# Nanobody design review: a Rhodococcus DUF3263 protein

The target was a DUF3263 domain-containing protein from Rhodococcus.

Target sequence: MMYSDDDAMLEFAKQWYPYGGGDDSDIFVEFGLPASAYFRRLAKLVEGSRGRRLSPEQIQGIRTVVRFRLARRQTAA

Starting nanobody, numbered sequentially: QVQLVETGGGLVQPGGSLKLSCAASGSVSSIVSRGWYRQAPGKQRELVATMLSSGFTMSEDSVKGRFTISRDNAKNTVYLQMNSLKPEDTAVYYCNAETVLDGYPEYWGQGTQVTVSS

Predicted structure:
Amino acid sequence: MMYSDDDAMLEFAKQWYPYGGGDDSDIFVEFGLPASAYFRRLAKLVEGSRGRRLSPEQIQGIRTVVRFRLARRQTAA
Amino acid sequence: QVQLVETGGGLVQPGGSLKLSCAASGSVSSIVSRGWYRQAPGKQRELVATMLSSGFTMSEDSVKGRFTISRDNAKNTVYLQMNSLKPEDTAVYYCNAETVLDGYPEYWGQGTQVTVSS
């Protein structure tokens, strides 16, 4: 199953950012992406035109989760 | 604007424990997340643990089960309880706050040194 629907990715983020952004397996099932790919694209979506519809709390919550989820791979070394 | 002050660092043996505190003042109602980062000499600053406004916490895999982030909202303070400390935990620990103020600025404390003797 593969997705490129930016709206679906953002709606998933709105649902799950308060709880850490979603499990790696759920992200793969939903979008066909590794978590790192999903969060890199989400970072761009939240800063783009679609992000203008988010509340300040949603924007900062999603940014925090993206930073955490992308940073996890750097600390494994 | 927000000011953050870390306390609680020090020298500890491997296997020991420390509890860090980060008191916030200023526009504290604007804070939407609080976190702890660390930076060892010659390394990049890395995220250690964060607490979202929901109360949900996330921690880096290498500290999961050993470090616990918590808060006392009456004191505008977050804590990092560090147990089973290892020499690789040696670093300057910084607290961070992200806000909904204009520009969504991040605020950082001055840092507190944690040294785990080897």

All structures and binding effects described here were computed, not measured.

## The CDR2 region and neighbouring loops

The S33F, F56I, S59E candidate was set against the starting design, and its predicted binding was inferior. It added an aromatic ring to CDR1, removed one from CDR2 and introduced a negative charge. Neither design had a reliable pose, so contacts could not explain the loss.

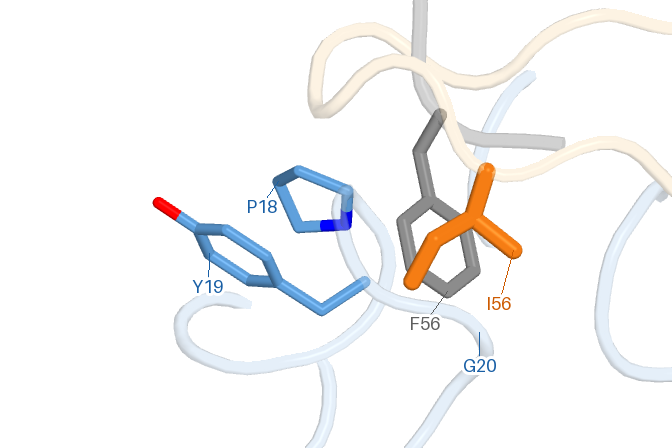
F56I, with the old side chain gray, the new one orange, and target Pro18, Tyr19 and Gly20 blue. These views use one predicted model apiece and draw its polar contacts as dashes; the text follows the consensus of the predictions, so the two can differ.

It seemed that F56L with E98D left predicted affinity lower. Leucine kept binder position 56 hydrophobic, while aspartate shortened an acidic side chain in CDR3. Placement on the target remained uncertain.

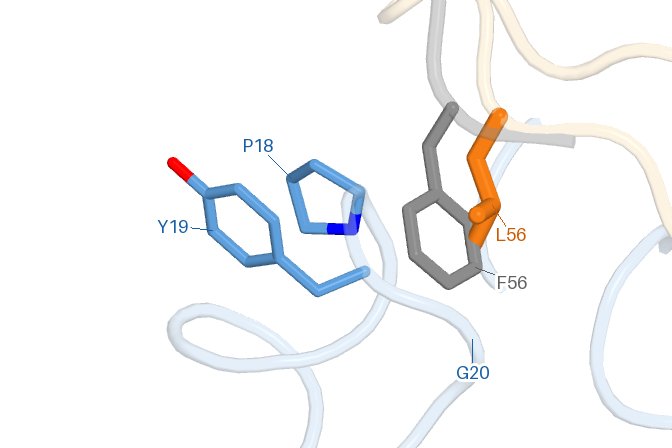
F56L with target Pro18, Tyr19 and Gly20.

On a quick pass, M58H with V100R appeared to hurt modelled binding. Two hydrophobic side chains became polar or charged, again without a dependable pose to interpret.

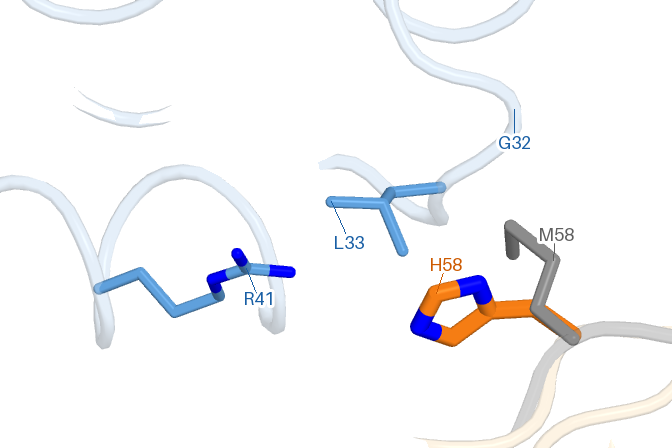
M58H with target Gly32, Leu33 and Arg41, the old binder overlaid on the new pose.

In the L52T, M58T candidate, the association with the target was predicted to be weaker. Both mutations put small, polar threonine in place of larger CDR2 hydrophobes. No clear binding mode emerged, and the starting design remained the incumbent.

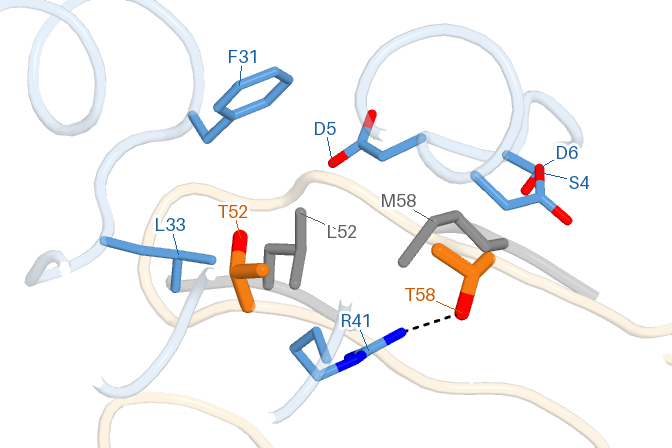
L52T and M58T with target Ser4, Asp5, Asp6, Phe31, Leu33 and Arg41, the old binder overlaid on the new pose.

## Binder position 98 and the target helix

For E98F, G103T and P105S together, computed binding was higher, and this candidate became the incumbent. A credible pose appeared, with binder Phe98 against target Gln60, Arg63, Thr64 and Arg67, along one face of a helix. The backbone of binder Ser105 hydrogen-bonded to target Gln60, while binder Thr103 made no lasting contact. The ring may have covered the nonpolar parts of those target side chains, and removing proline may have freed the backbone, but neither effect was isolated.

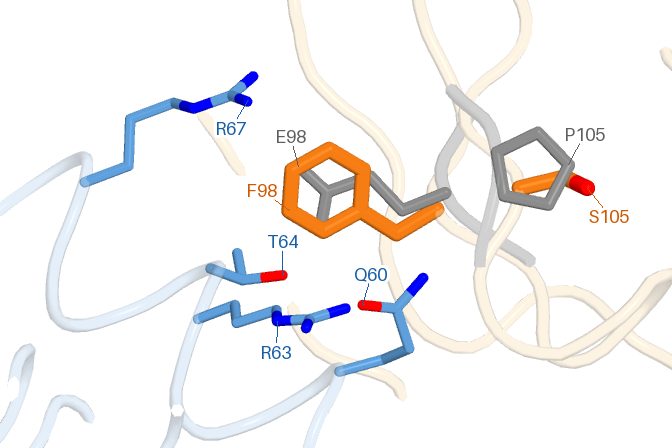
E98F and P105S with target Gln60, Arg63, Thr64 and Arg67.

Set against the incumbent, V32L, M58D and F98E gave inferior predicted binding, and the pose became uncertain. Binder Val32 had rested on target Glu57 and Gln60, and binder Met58 on target Gly20 and Phe68. The two acids plausibly sacrificed nonpolar packing, even though target arginines lay near binder position 98.

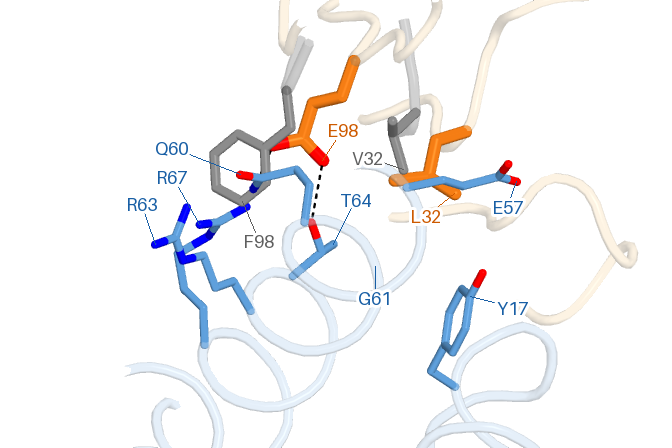
F98E and V32L with target Tyr17, Glu57, Gln60, Gly61, Arg63, Thr64 and Arg67.

## Between the target's loop and helix

V32S, L52E and S53K seemed to leave predicted affinity far lower, with no settled pose. Binder Leu52 had bridged target Pro18 in the loop and Thr64 and Val65 in the helix, a largely nonpolar site where a charge would probably be costly. Binder Val32 also lost bulk, while binder Ser53 had only grazed target Glu57.

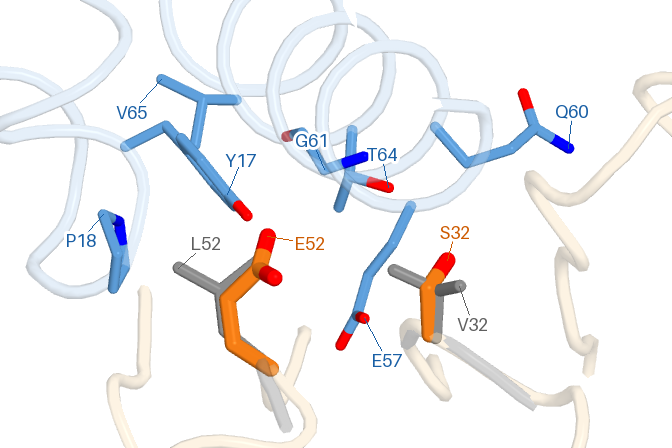
L52E and V32S overlaid on the earlier pose, with target Tyr17, Pro18, Glu57, Gln60, Gly61, Thor64 and Val65.

A quick look at L52G with F98W suggested severe harm to modelled binding. Glycine removed the bridging side chain, and tryptophan enlarged the ring that had faced the helix. A cavity or crowding could have been responsible, but the pose was too uncertain to tell.

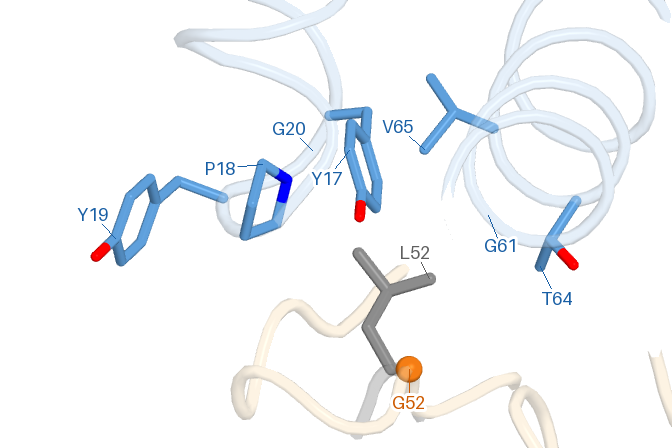
L52G overlaid on the earlier pose, with target Tyr17, Pro18, Tyr19, Gly20, Gly61, Thor64 and Val65.

In the L52M, M58E candidate, the computed association was far weaker than in the incumbent, and no reliable pose remained. Methionine kept binder position 52 hydrophobic but lacked leucine's branched shape. Glutamate brought charge to a position that had touched target Phe68, so either mutation could have disturbed packing.

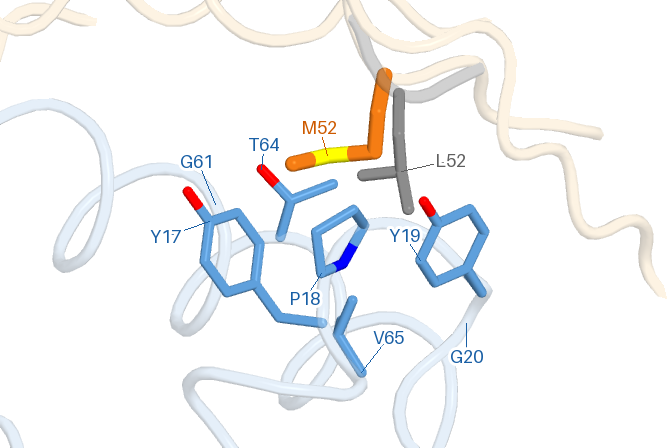
L52M overlaid on the earlier pose, with target Tyr17, Pro18, Tyr19, Gly20, Gly61, Thor64 and Val65.

## The target's Pro18 loop and helical face

For S54E with S59Y, predicted binding was lower and the pose ill-defined. Binder Ser54 had nestled against target Pro18 and hydrogen-bonded to its backbone, whereas binder Ser59 had merely brushed target Phe68. A charged glutamate side chain cannot donate that hydrogen bond, which may have contributed.

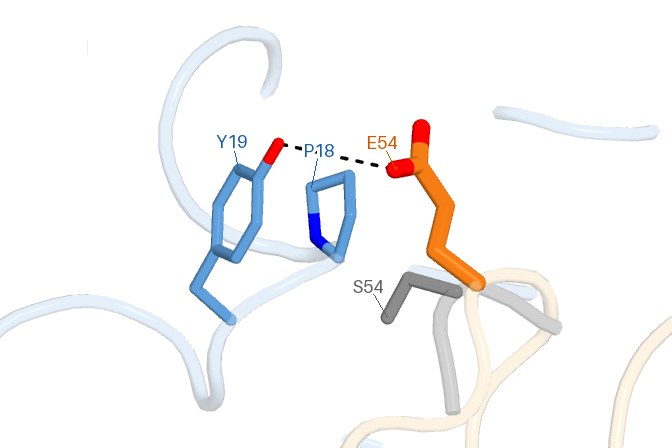
S54E with target Pro18 and Tyr19.

The S53F, S59D, Y104V candidate was compared with the incumbent, and its predicted binding was greatly inferior. Binder Tyr104 had lain across target Pro56, Ile59, Gln60 and Arg63, a span valine could hardly cover. However, both marginal serines also gained bulk or charge, and without a trustworthy pose the cause stayed open.

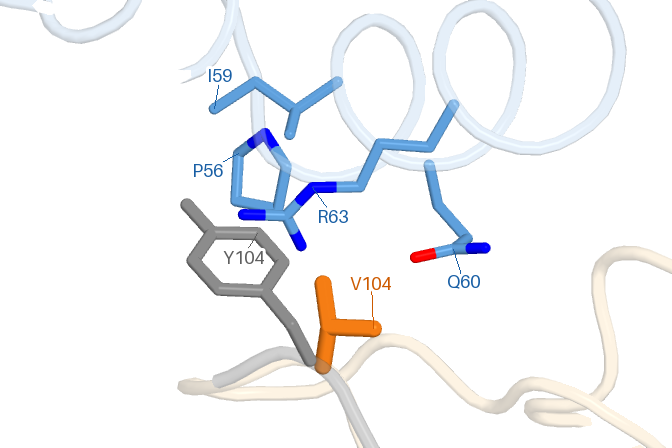
Y104V with target Pro56, Ile59, Gln60 and Arg63.

It appeared that F56Y with F98Q left predicted affinity about where it was, and the incumbent stayed. Binder Tyr56 kept phenylalanine's contacts with target Tyr19 and Gly20 and added a hydrogen bond to the Tyr19 backbone. Binder Gln98 traded broad helix packing for a hydrogen bond to target Thr64. A gain and a loss may have cancelled.

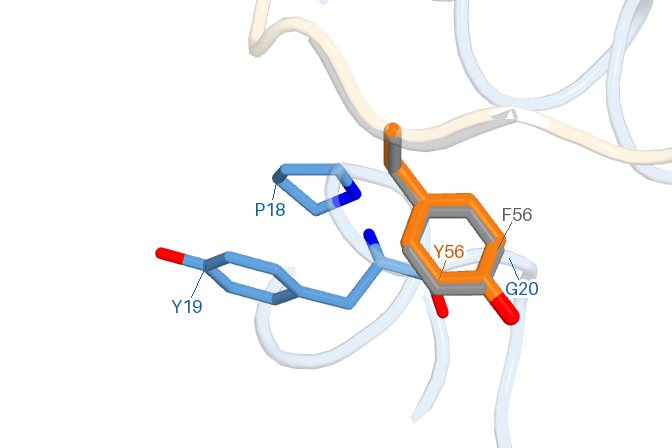
F56Y with target Pro18, Tyr19 and Gly20.

At a glance, M58L with F98Q seemed to hurt computed binding, and the pose lost definition. Since F98Q had been tolerated alongside F56Y, either leucine poorly replaced binder Met58 against target Gly20 and Phe68, or the glutamine needed the tyrosine's compensation.

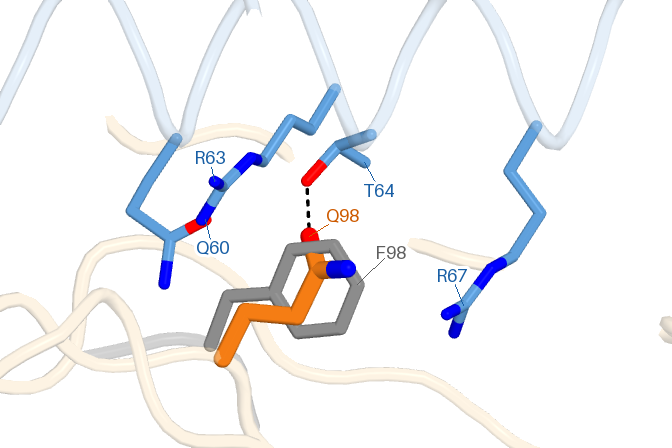
F98Q with target Gln60, Arg63, Thr64 and Arg67.

In the S54N, F56Y candidate, the predicted association was stronger than in the incumbent, and both mutations were carried forward. Binder Asn54 preserved the hydrogen bond to the target Pro18 backbone but not the packing, and binder Tyr56 again bonded to the target Tyr19 backbone. Binder Leu52 lost contact with target Val65. Satisfying the loop's exposed backbone plausibly outweighed these losses.

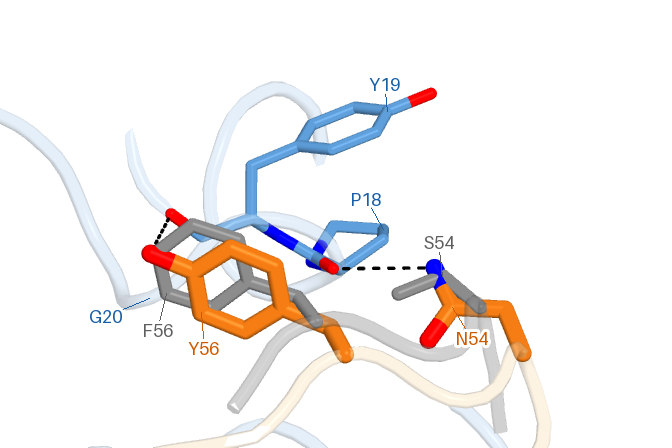
F56Y and S54N with target Pro18, Tyr19 and Gly20.

## CDR3 and the surface around target Pro56

For F98L with V100A, modelled binding was higher, making this the incumbent. Binder Leu98 kept the ring's contacts with target Gln60, Thr64 and Arg67, and binder Ala100 touched target Glu57 as well as Pro56, valine's former partner. Binder Thr50 gained contact with target Thr64, although binder Tyr37 lost its hold on target Arg67, and binder Tyr104 its backbone bond to target Gln60. Smaller side chains may have let the surfaces settle more comfortably.

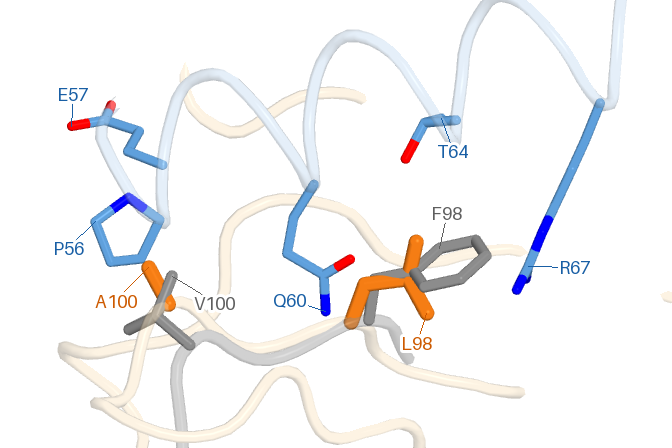
F98L and V100A with target Pro56, Glu57, Gln60, Thr64 and Arg67.

Against that incumbent, V32I with S105R showed far inferior predicted binding. Binder Ile32 still met target Glu57 and Gln60, and binder Arg105 kept the backbone bond to Gln60. Binder Tyr37 even regained its hydrogen bond to target Arg67, and binder Tyr56 reached target Pro18. The contacts did not explain the drop.

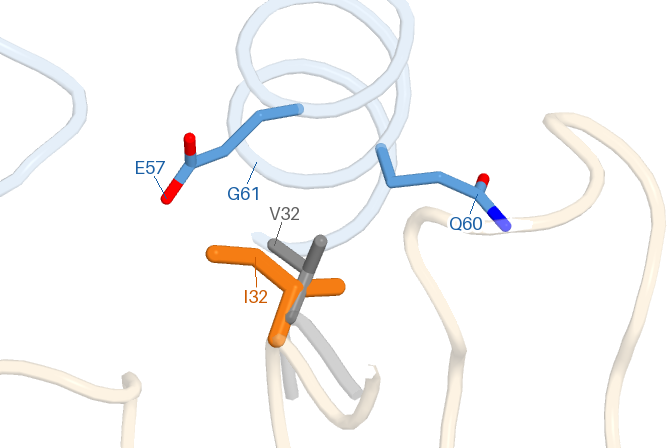
V32I with target Glu57, Gln60 and Gly61.

T57I with Y104T seemed to leave computed affinity higher, and both were kept. Binder position 57 had no persistent target contact before or after. Binder Tyr104 had leaned on target Arg63, whereas threonine only skimmed Gln60 and Arg63. Binder Leu98 now reached that arginine, suggesting that removing the ring made room.

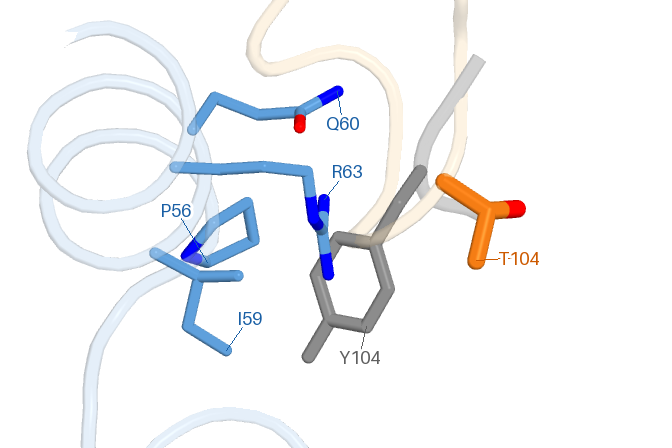
Y104T with target Pro56, Ile59, Gln60 and Arg63.

On a quick pass, R34M, Y56L and T103F appeared to help predicted binding, and all were adopted. Binder Thr103 had by then come to touch target Pro56 and Ile59, with a backbone hydrogen bond to Arg63. Phenylalanine kept these contacts and extended to target Arg52 and Ser55.

Binder Leu56 retained only packing against target Tyr19, giving up the hydrogen bond, and binder Leu52 shifted from target Pro18 to Tyr17. Neither residue at binder position 34 steadily engaged the target. The new ring's wider coverage was a plausible, though not isolated, source of the gain.

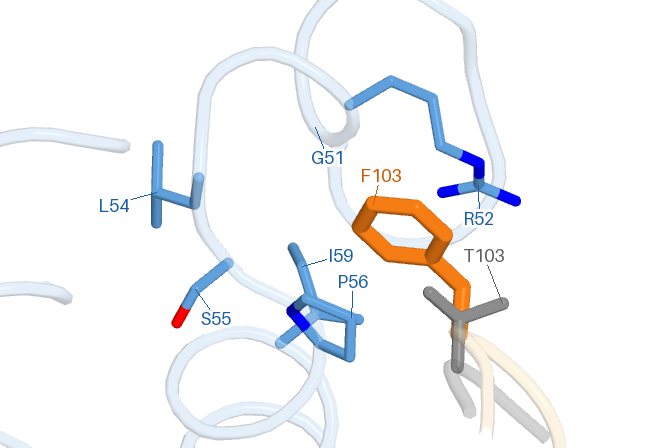
T103F with target Gly51, Arg52, Leu54, Ser55, Pro56 and Ile59.

## The whole interface

This last candidate was the best overall, with a confidently modelled interface and predicted binding far better than the start. It carried R34M, S54N, F56L, T57I, E98L, V100A, G103F, Y104T and P105S.

Final sequence: QVQLVETGGGLVQPGGSLKLSCAASGSVSSIVSMGWYRQAPGKQRELVATMLSNGLIMSEDSVKGRFTISRDNAKNTVYLQMNSLKPEDTAVYYCNALTALDFTSEYWGQGTQVTVSS

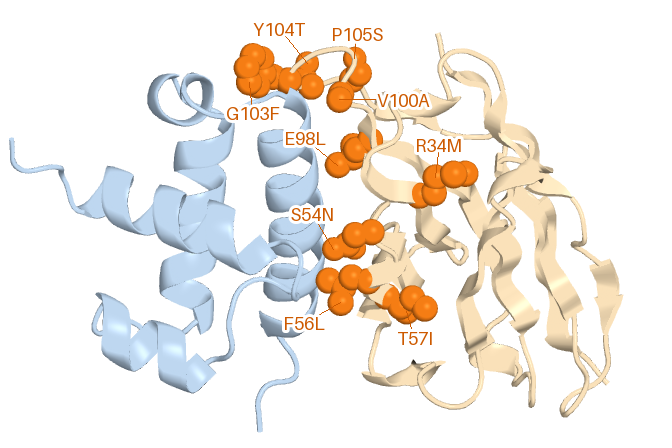
The final complex, with the target pale blue, the binder pale orange and side chains differing from the start as orange spheres.

The predictions favored nonpolar coverage of the target helix by CDR3: leucine at binder position 98, an aromatic ring at 103 and small residues at 100 and 104. Polar contacts framed this packing. The backbones of binder Thr99 and Ser105 bonded to target Gln60, and binder Ser33 bonded to target Thr64. Binder Glu106 and Asp61 formed salt bridges with target Arg67 and Arg72, respectively.

At the target loop, the predictions favored a compact hydrogen-bond donor at binder position 54 and an aromatic or aliphatic side chain at 56. They also favored keeping binder Val32, Leu52 and Met58, the last sharing target Phe68 with binder Leu47. Every candidate that replaced any of those three lost predicted affinity, even with similar side chains. Acids at binder positions 52, 54, 58 and 98 likewise looked best avoided. Because mutations always came in combination, these preferences for individual positions remained inferences.